Recognition of a GerAC-like domain by a helical minibinder

A binder at this site must fit a surface that mixes strands, a helix and a loop, where nonpolar side chains lie among charged groups and exposed backbone. The chemical problem is to cover the former while leaving the latter with partners or access to water. The target is the spore germination GerAC-like C-terminal domain-containing protein of Priestia endophytica, and the binder has 78 residues. All structures and binding outcomes here are predictions from modelling, with nothing measured.

Target sequence: MDWENHKKAIALQTIRAKSKLDVKWKHGRPIILINIETEGNINGVNVSVDLRDPQVIQKIESLWEKQIEQEVIKTVKRAKKDKSDIFRFGRTIYEHSPKKWKELKGDWNVKGFTEVDVDVNVNANAFIRRTGLRNQPFLSNPNR

Starting binder: PKSLLEVINEKADEDGVESSVAFMIFLALIIQFPEDEIVSNPKYREESIKILRSLLEEPMFSEEDKELIRKVIEYLSQ

Co-folded model of the target and the binder:
């Protein structure tokens, strides 16, 4: 069974998320770094998997990380298409390197922002919700 | 208590706002401040409201999207 094709079969409820925005420079050009840490509860699984298997949990976390990464990339692309720096990348560059920002600010929304490289890193931890009233996983079919 | 993400998603569902837009609004806030401190830290709450107000000026958001943004501002103003 292909885990990547079953990502919609796994219900995750986000408990918390945080991110950190940073800037690095390569050949005088900014690279925006978006680092996301998230935690979530596994609420249901529509496939037959053993949630007690740490490799199954790690695969679920990997699929969720990729989904979040893809959503962030898509969101940034939409903001670039609309020439709208809603994430304040420009302010982050200014706070990091005010002198370099002076060279970029004049046409930031229409050029700098639309062309800036963005690097996304996601770390996700998935947990199994335990109600304490049932021993059987919802929607899973472990070997018994 | 509900997380900020839960509040935004519930209000988006109520207004028929696409989940991608709800995520965009959420990302615009948590990229600046830790999610679990936006509501509880008065300075972060105030700055988050300023961010949300600036989004109301952006042409990329529909009127339904802006209504969601206003509801999040109202939530943070309590």
């Amino acid at each position: 069974m292909d885990w990547e094709n079953h990502k919609k079969a796994i219900a995750l409820q986000t408990i918390r998320a945080k991110s950190k925005l940073d800037v690095k420079w390569k050949h005088g050009r900014p690279i925006i770094l978006i680092n996301i840490e998230t935690e979530g509860n596994i609420n249901g699984v529509n496939v037959s998997v053993d949630l007690r298997d740490p490799q199954v949990i790690q695969k679920i976390e990997s699929l969720w990380e990729k989904q979040i990464e893809q959503e962030v990339i898509k969101t940034v692309k939409r903001a670039k298409k609309d020439k709208s720096d809603i994430f304040r990348f420009g302010r982050t560059i200014y706070e990091h390197s005010p002198k370099k920002w002076k060279e970029l600010k004049g046409d930031w929304n229409v050029k700098g922002f639309t062309e800036v490289d963005v690097d996304v890193n996601v770390n996700a931890n998935a947990f199994i919700r335990r109600t304490g009233l049932r021993n059987q996983p919802f929607l899973s079919n472990p070997n018994r | 208590p509900k997380s900020l993400l839960e509040v935004i998603n519930e209000k988006a569902d109520e207004d028929g706002v696409e989940s991608s837009v709800a995520f965009m609004i959420f990302l615009a806030l948590i990229i600046q401040f830790p999610e679990d401190e936006i509501v509880s830290n008065p300075k972060y709450r105030e700055e988050s409201i300023k961010i949300l107000r600036s989004l109301l000026e952006e042409p990329m958001f529909s009127e339904e999207d802006k209504e969601l943004i206003r509801k999040v501002i109202e939530y943070l103003s309590q």

Substitutions are always in the binder, and the residues they contact are the target's. Each variant is compared with the baseline, the best design up to that point.

1. Once E6L/F23M is in the sequence, predicted affinity is far lower. In helix 1, L6 touches target Q13 but cannot keep the glutamate's hydrogen bond. In helix 2, F23 lies against target E71 and V72, whereas M23 reaches only E71. Either loss could matter, and the starting design remains the baseline.

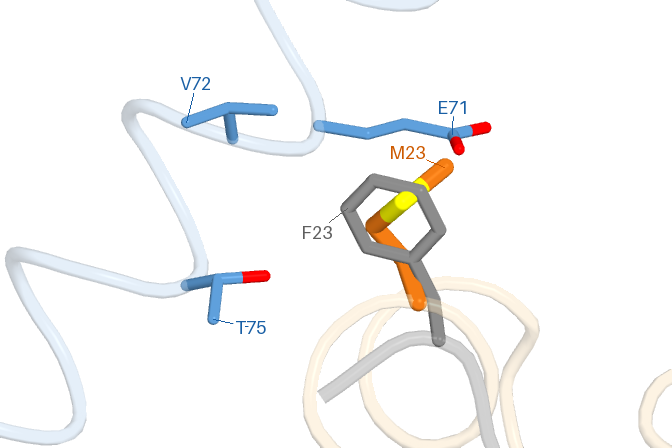
F23M beside target E71, V72 and T75, with the old side chain gray, the new one orange and target residues blue. Dashes in these pictures mark polar contacts in a single prediction; the discussion ignores those that don't recur across predictions.

2. M24Q leaves computed affinity greatly diminished. Methionine, in helix 2, spans target T75, R78 and I86. Glutamine hydrogen-bonds to T75 but gives up the other two, suggesting that the polar bond is poor compensation for lost nonpolar coverage.

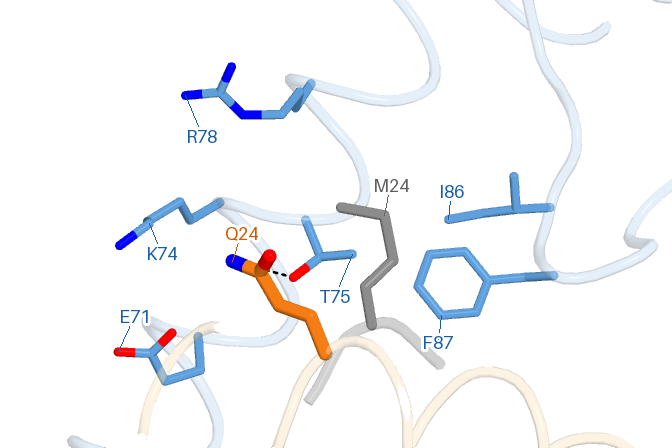
M24Q with target E71, K74, T75, R78, I86 and F87.

3. Variant F26Y behaves in the model as an improved binder. The helix 2 ring, previously against target A17, now only grazes it, while binder E6 adds packing against Q13. The new hydroxyl may suit a partly exposed position, but the contacts offer no clear explanation. F26Y joins the baseline.

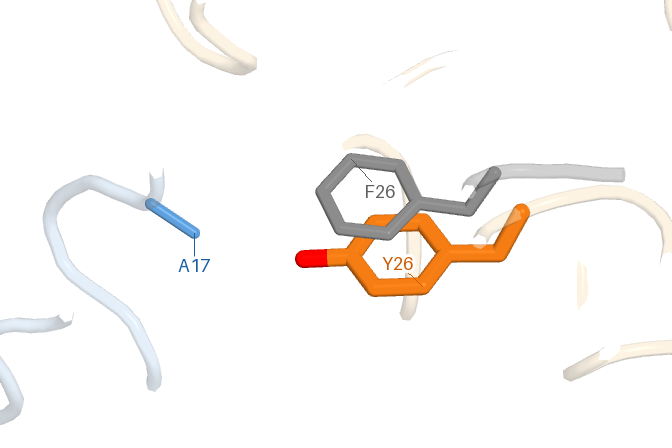
F26Y next to target A17.

4. The interface of I31T is predicted to be much worse than the baseline's. This helix 2 isoleucine fits among target L21, I34 and F87. Threonine preserves the backbone hydrogen bond to S19 but reaches only L21 of that cluster, probably being too small and polar to fill it.

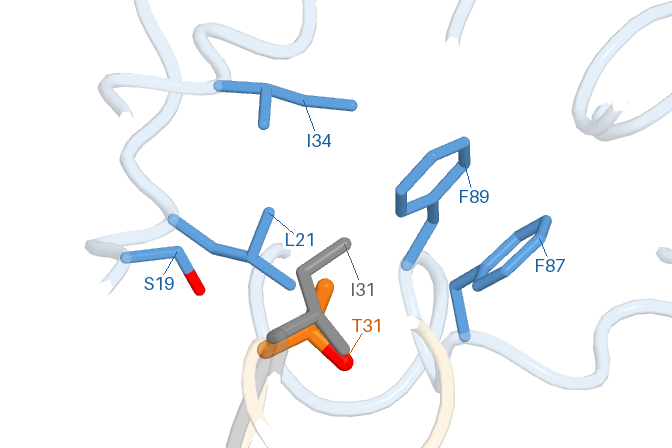
I31T among target S19, L21, I34, F87 and F89.

5. The A28L variant, modelled with the target, is seemingly a weaker binder. Alanine in helix 2 rests against target F87, and leucine touches I86 as well. However, binder F23 and L27 both lose target T75, and the contacts of I30 rearrange, so the added bulk may disturb the seating of the helix.

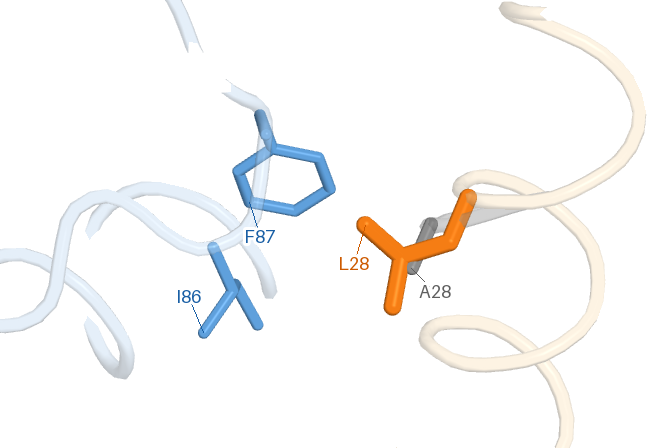
A28L beside target I86 and F87.

6. With L27F/I31E in place, expected affinity falls sharply. In helix 2, L27 covers target V72, T75 and F87; phenylalanine keeps F87 but trades the others for S19, I34 and I36. E31 retains only L21 and brings a carboxylate to a nonpolar cluster. That is a plausible penalty, though the two effects cannot be separated.

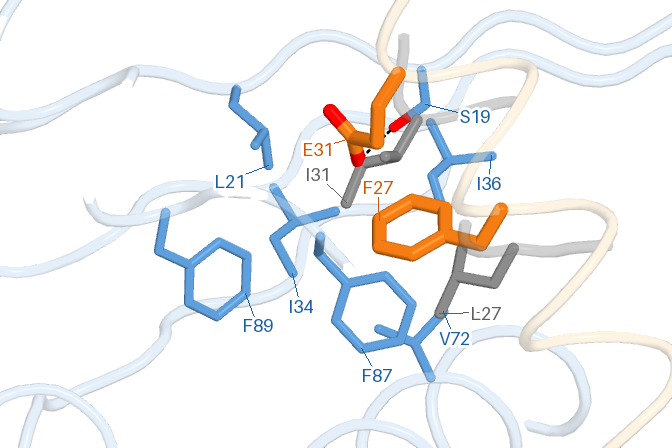
L27F/I31E with target S19, L21, I34, I36, V72, F87 and F89.

7. For I51K, predicted affinity is much reduced. Isoleucine in helix 3 lies against target R88. Lysine gains a hydrogen bond to the I86 backbone but sets its positive charge near that arginine, and binder Q32 loses its bond to the F87 backbone. Repulsion likely contributes.

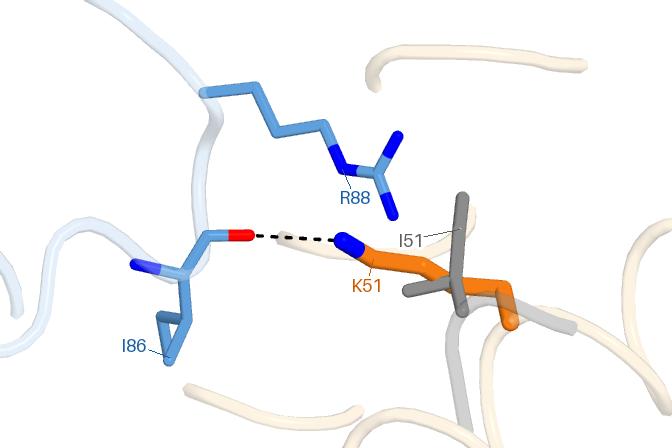
I51K near target I86 and R88.

8. Variant A28F is predicted to be a severely compromised binder. The small alanine contact with target F87 gives way to a complex that cannot be modelled reliably, so no new contacts can be assigned. Together with A28L, this suggests there is little spare room here.

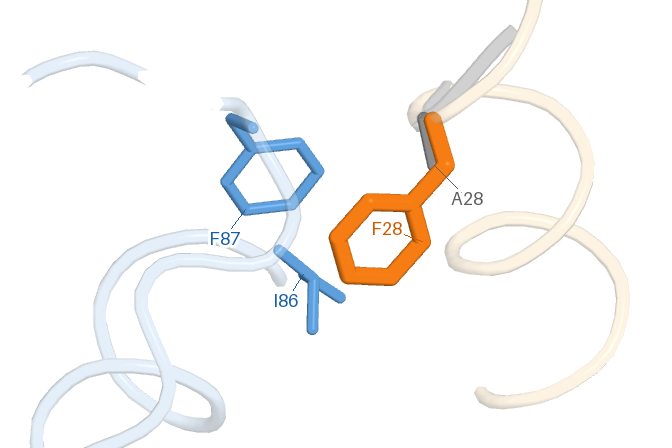
A28F, laid onto the earlier design's pose, with target I86 and F87.

9. The computed interface of F23E is far poorer than the baseline's. A ring covering target E71, V72 and T75 becomes a carboxylate close to E71. Lost packing and repulsion between like charges probably act together.

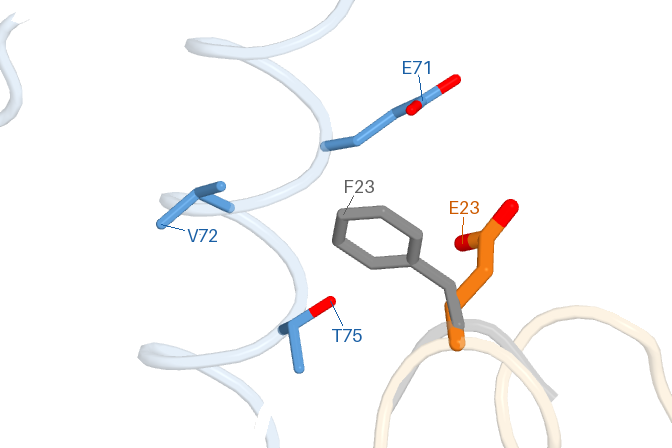
F23E with target E71, V72 and T75.

10. Modelled in complex, F23V/E58L appears to bind much more weakly. V23 leaves the target helix and touches F138 instead. In the binder loop, E58 hydrogen-bonds to target S84 and lies against I86, whereas leucine scarcely meets either. Both positions give up contacts, and neither can be blamed alone.

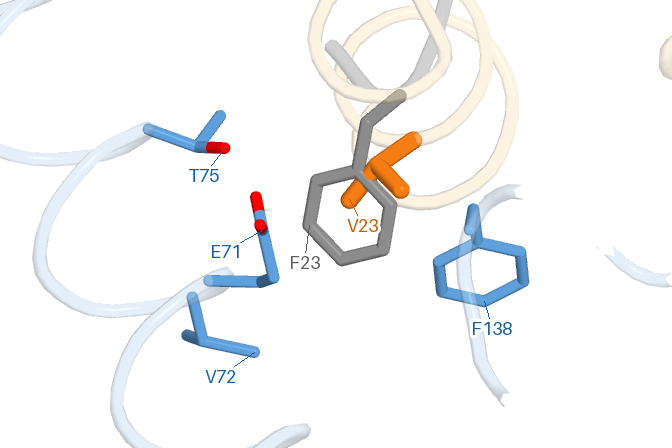
F23V with target E71, V72, T75 and F138.

11. Once L27S/M60G is introduced, predicted affinity drops steeply. The binder adopts a different pose, with S27 hydrogen-bonded to target S19 in place of leucine's packing against V72, T75 and F87. Loop residue M60 had touched target D82, while glycine has no stable partner. Removing two large nonpolar side chains may leave too little to hold the original orientation.

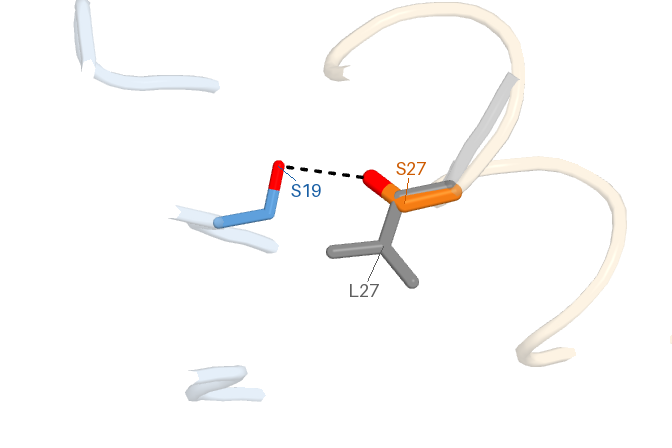
L27S and target S19, with the old binder laid onto the new pose.

12. L27A/I30L leaves modelled affinity far below the baseline. A27 loses target V72 and T75 and only brushes F87. L30, also in helix 2, keeps the backbone bond to target S19 and adds packing along A17, K18 and S19. The gap at position 27 is the likelier cause, although it is not tested alone.

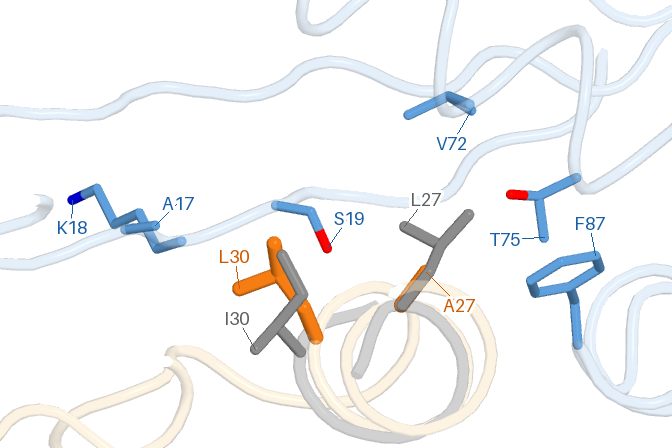
L27A/I30L with target A17, K18, S19, V72, T75 and F87.

13. Variant M24D behaves computationally as a far weaker binder. The pose changes, and aspartate forms a salt bridge with target K18 and hydrogen bonds with S19, abandoning methionine's partners T75, R78 and I86. As with M24Q, new polar bonds do not seem to replace that packing.

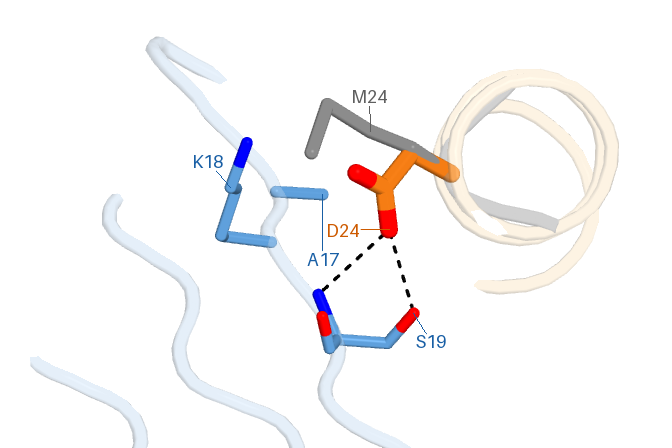
M24D with target A17, K18 and S19, the old binder laid onto the new pose.

14. The predicted interface of E58Y is about as good as the baseline's. Tyrosine lies against target S84 and I86, without the glutamate's hydrogen bond to S84. Ring packing may offset that loss, but the baseline keeps E58.

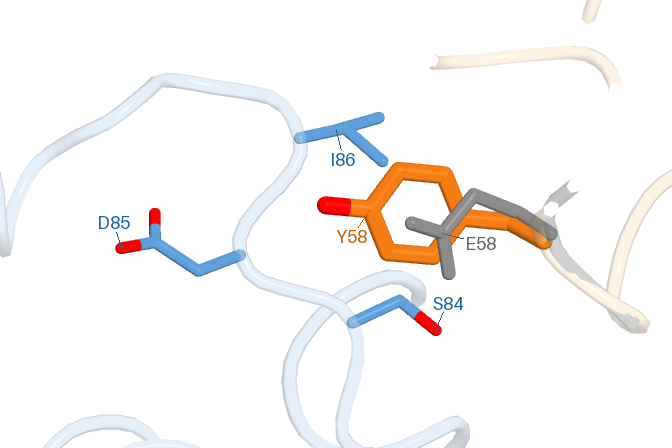
E58Y beside target S84, D85 and I86.

15. The E58F variant, in its modelled complex, seems a weaker binder. Phenylalanine likewise forgoes the hydrogen bond and contacts target S84, D85 and I86. It differs from tyrosine only by a hydroxyl, which suggests that this largely polar stretch prefers a side chain with a polar tip.

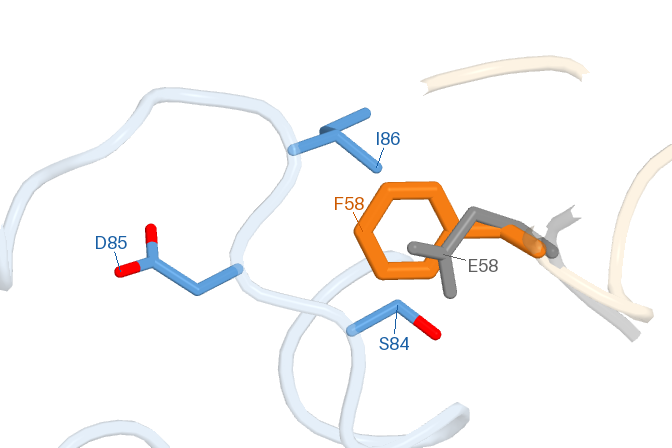
E58F beside target S84, D85 and I86.

16. With E6L/K50E in the sequence, predicted affinity is higher. L6 gives up the hydrogen bond and most contact with target Q13. In helix 3, K50 has no persistent partner, while E50 just reaches target R88. Charge reversal near arginine could help, but neither substitution is isolated. The result does show that E6L can be accommodated, casting suspicion on F23M in variant 1. E6L and K50E both join the baseline.

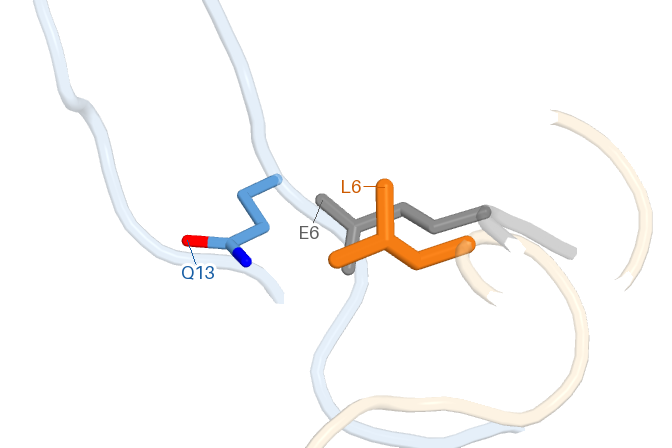
E6L next to target Q13.

17. Under Q32Y, expected affinity is diminished. Glutamine in helix 2 hydrogen-bonds to the target F87 backbone. Tyrosine bonds to the backbones of F87 and R88 and touches L21 and R88, but binder I31 loses F87. The ring may gain its contacts at the expense of a more valuable neighbor. The baseline keeps Q32.

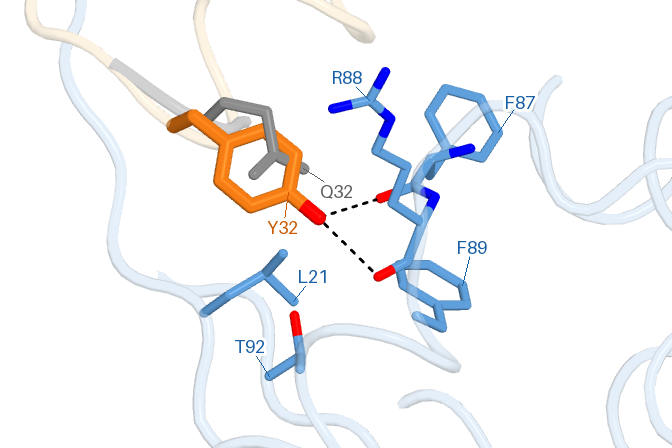
Q32Y with target L21, F87, R88, F89 and T92.

18. Variant M24Q, made on the updated baseline, is modelled as a badly compromised binder. Methionine's contacts with target T75, R78 and I86 give way to no dependable pose. In agreement with variant 2, this position appears to need a nonpolar side chain.

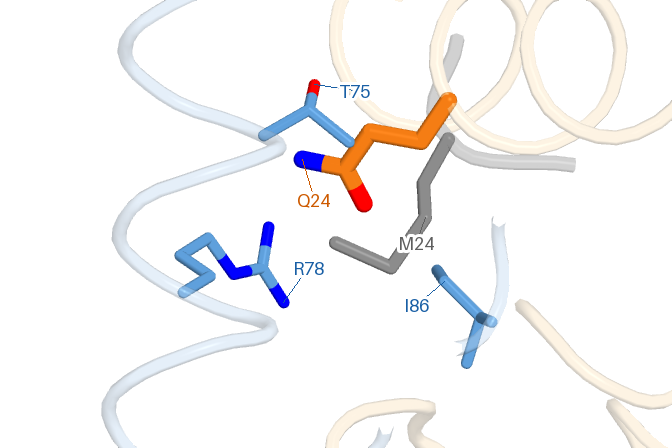
M24Q with target T75, R78 and I86.

The best design overall carries E6L/F26Y/K50E. It is predicted to bind far better than the starting design, and its interface is modelled with confidence.

Final binder: PKSLLLVINEKADEDGVESSVAFMIYLALIIQFPEDEIVSNPKYREESIEILRSLLEEPMFSEEDKELIRKVIEYLSQ

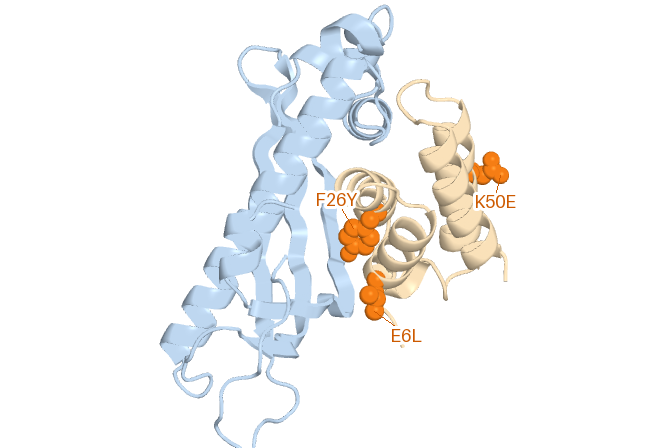
The final complex, with the target pale blue, the binder pale orange and the side chains that differ from the start as orange spheres.

The predictions favor a closely fitted nonpolar face on binder helix 2: an aromatic F23 against target E71 and V72, a long M24 across T75, R78 and I86, L27 over V72, T75 and F87, a small A28 against F87, and I31 among L21, I34 and F87. Binder I51 and L55 extend this face to target R88 and I86.

Polar contacts surround it in the final model. The backbones of binder I30 and I31 bond to target S19, Q32 to the F87 backbone and E35 to the A17 backbone, while D36 forms a salt bridge with R16. Binder position 58 does best with a polar-tipped side chain, glutamate or tyrosine, near target S84. The predicted gains come from the margins, through Y26 and the L6/E50 pair.

The models disfavor smaller or polar residues on the nonpolar face, extra bulk at binder positions 28 and 32, and like charges beside target E71 or R88, even where a substitution adds a hydrogen bond.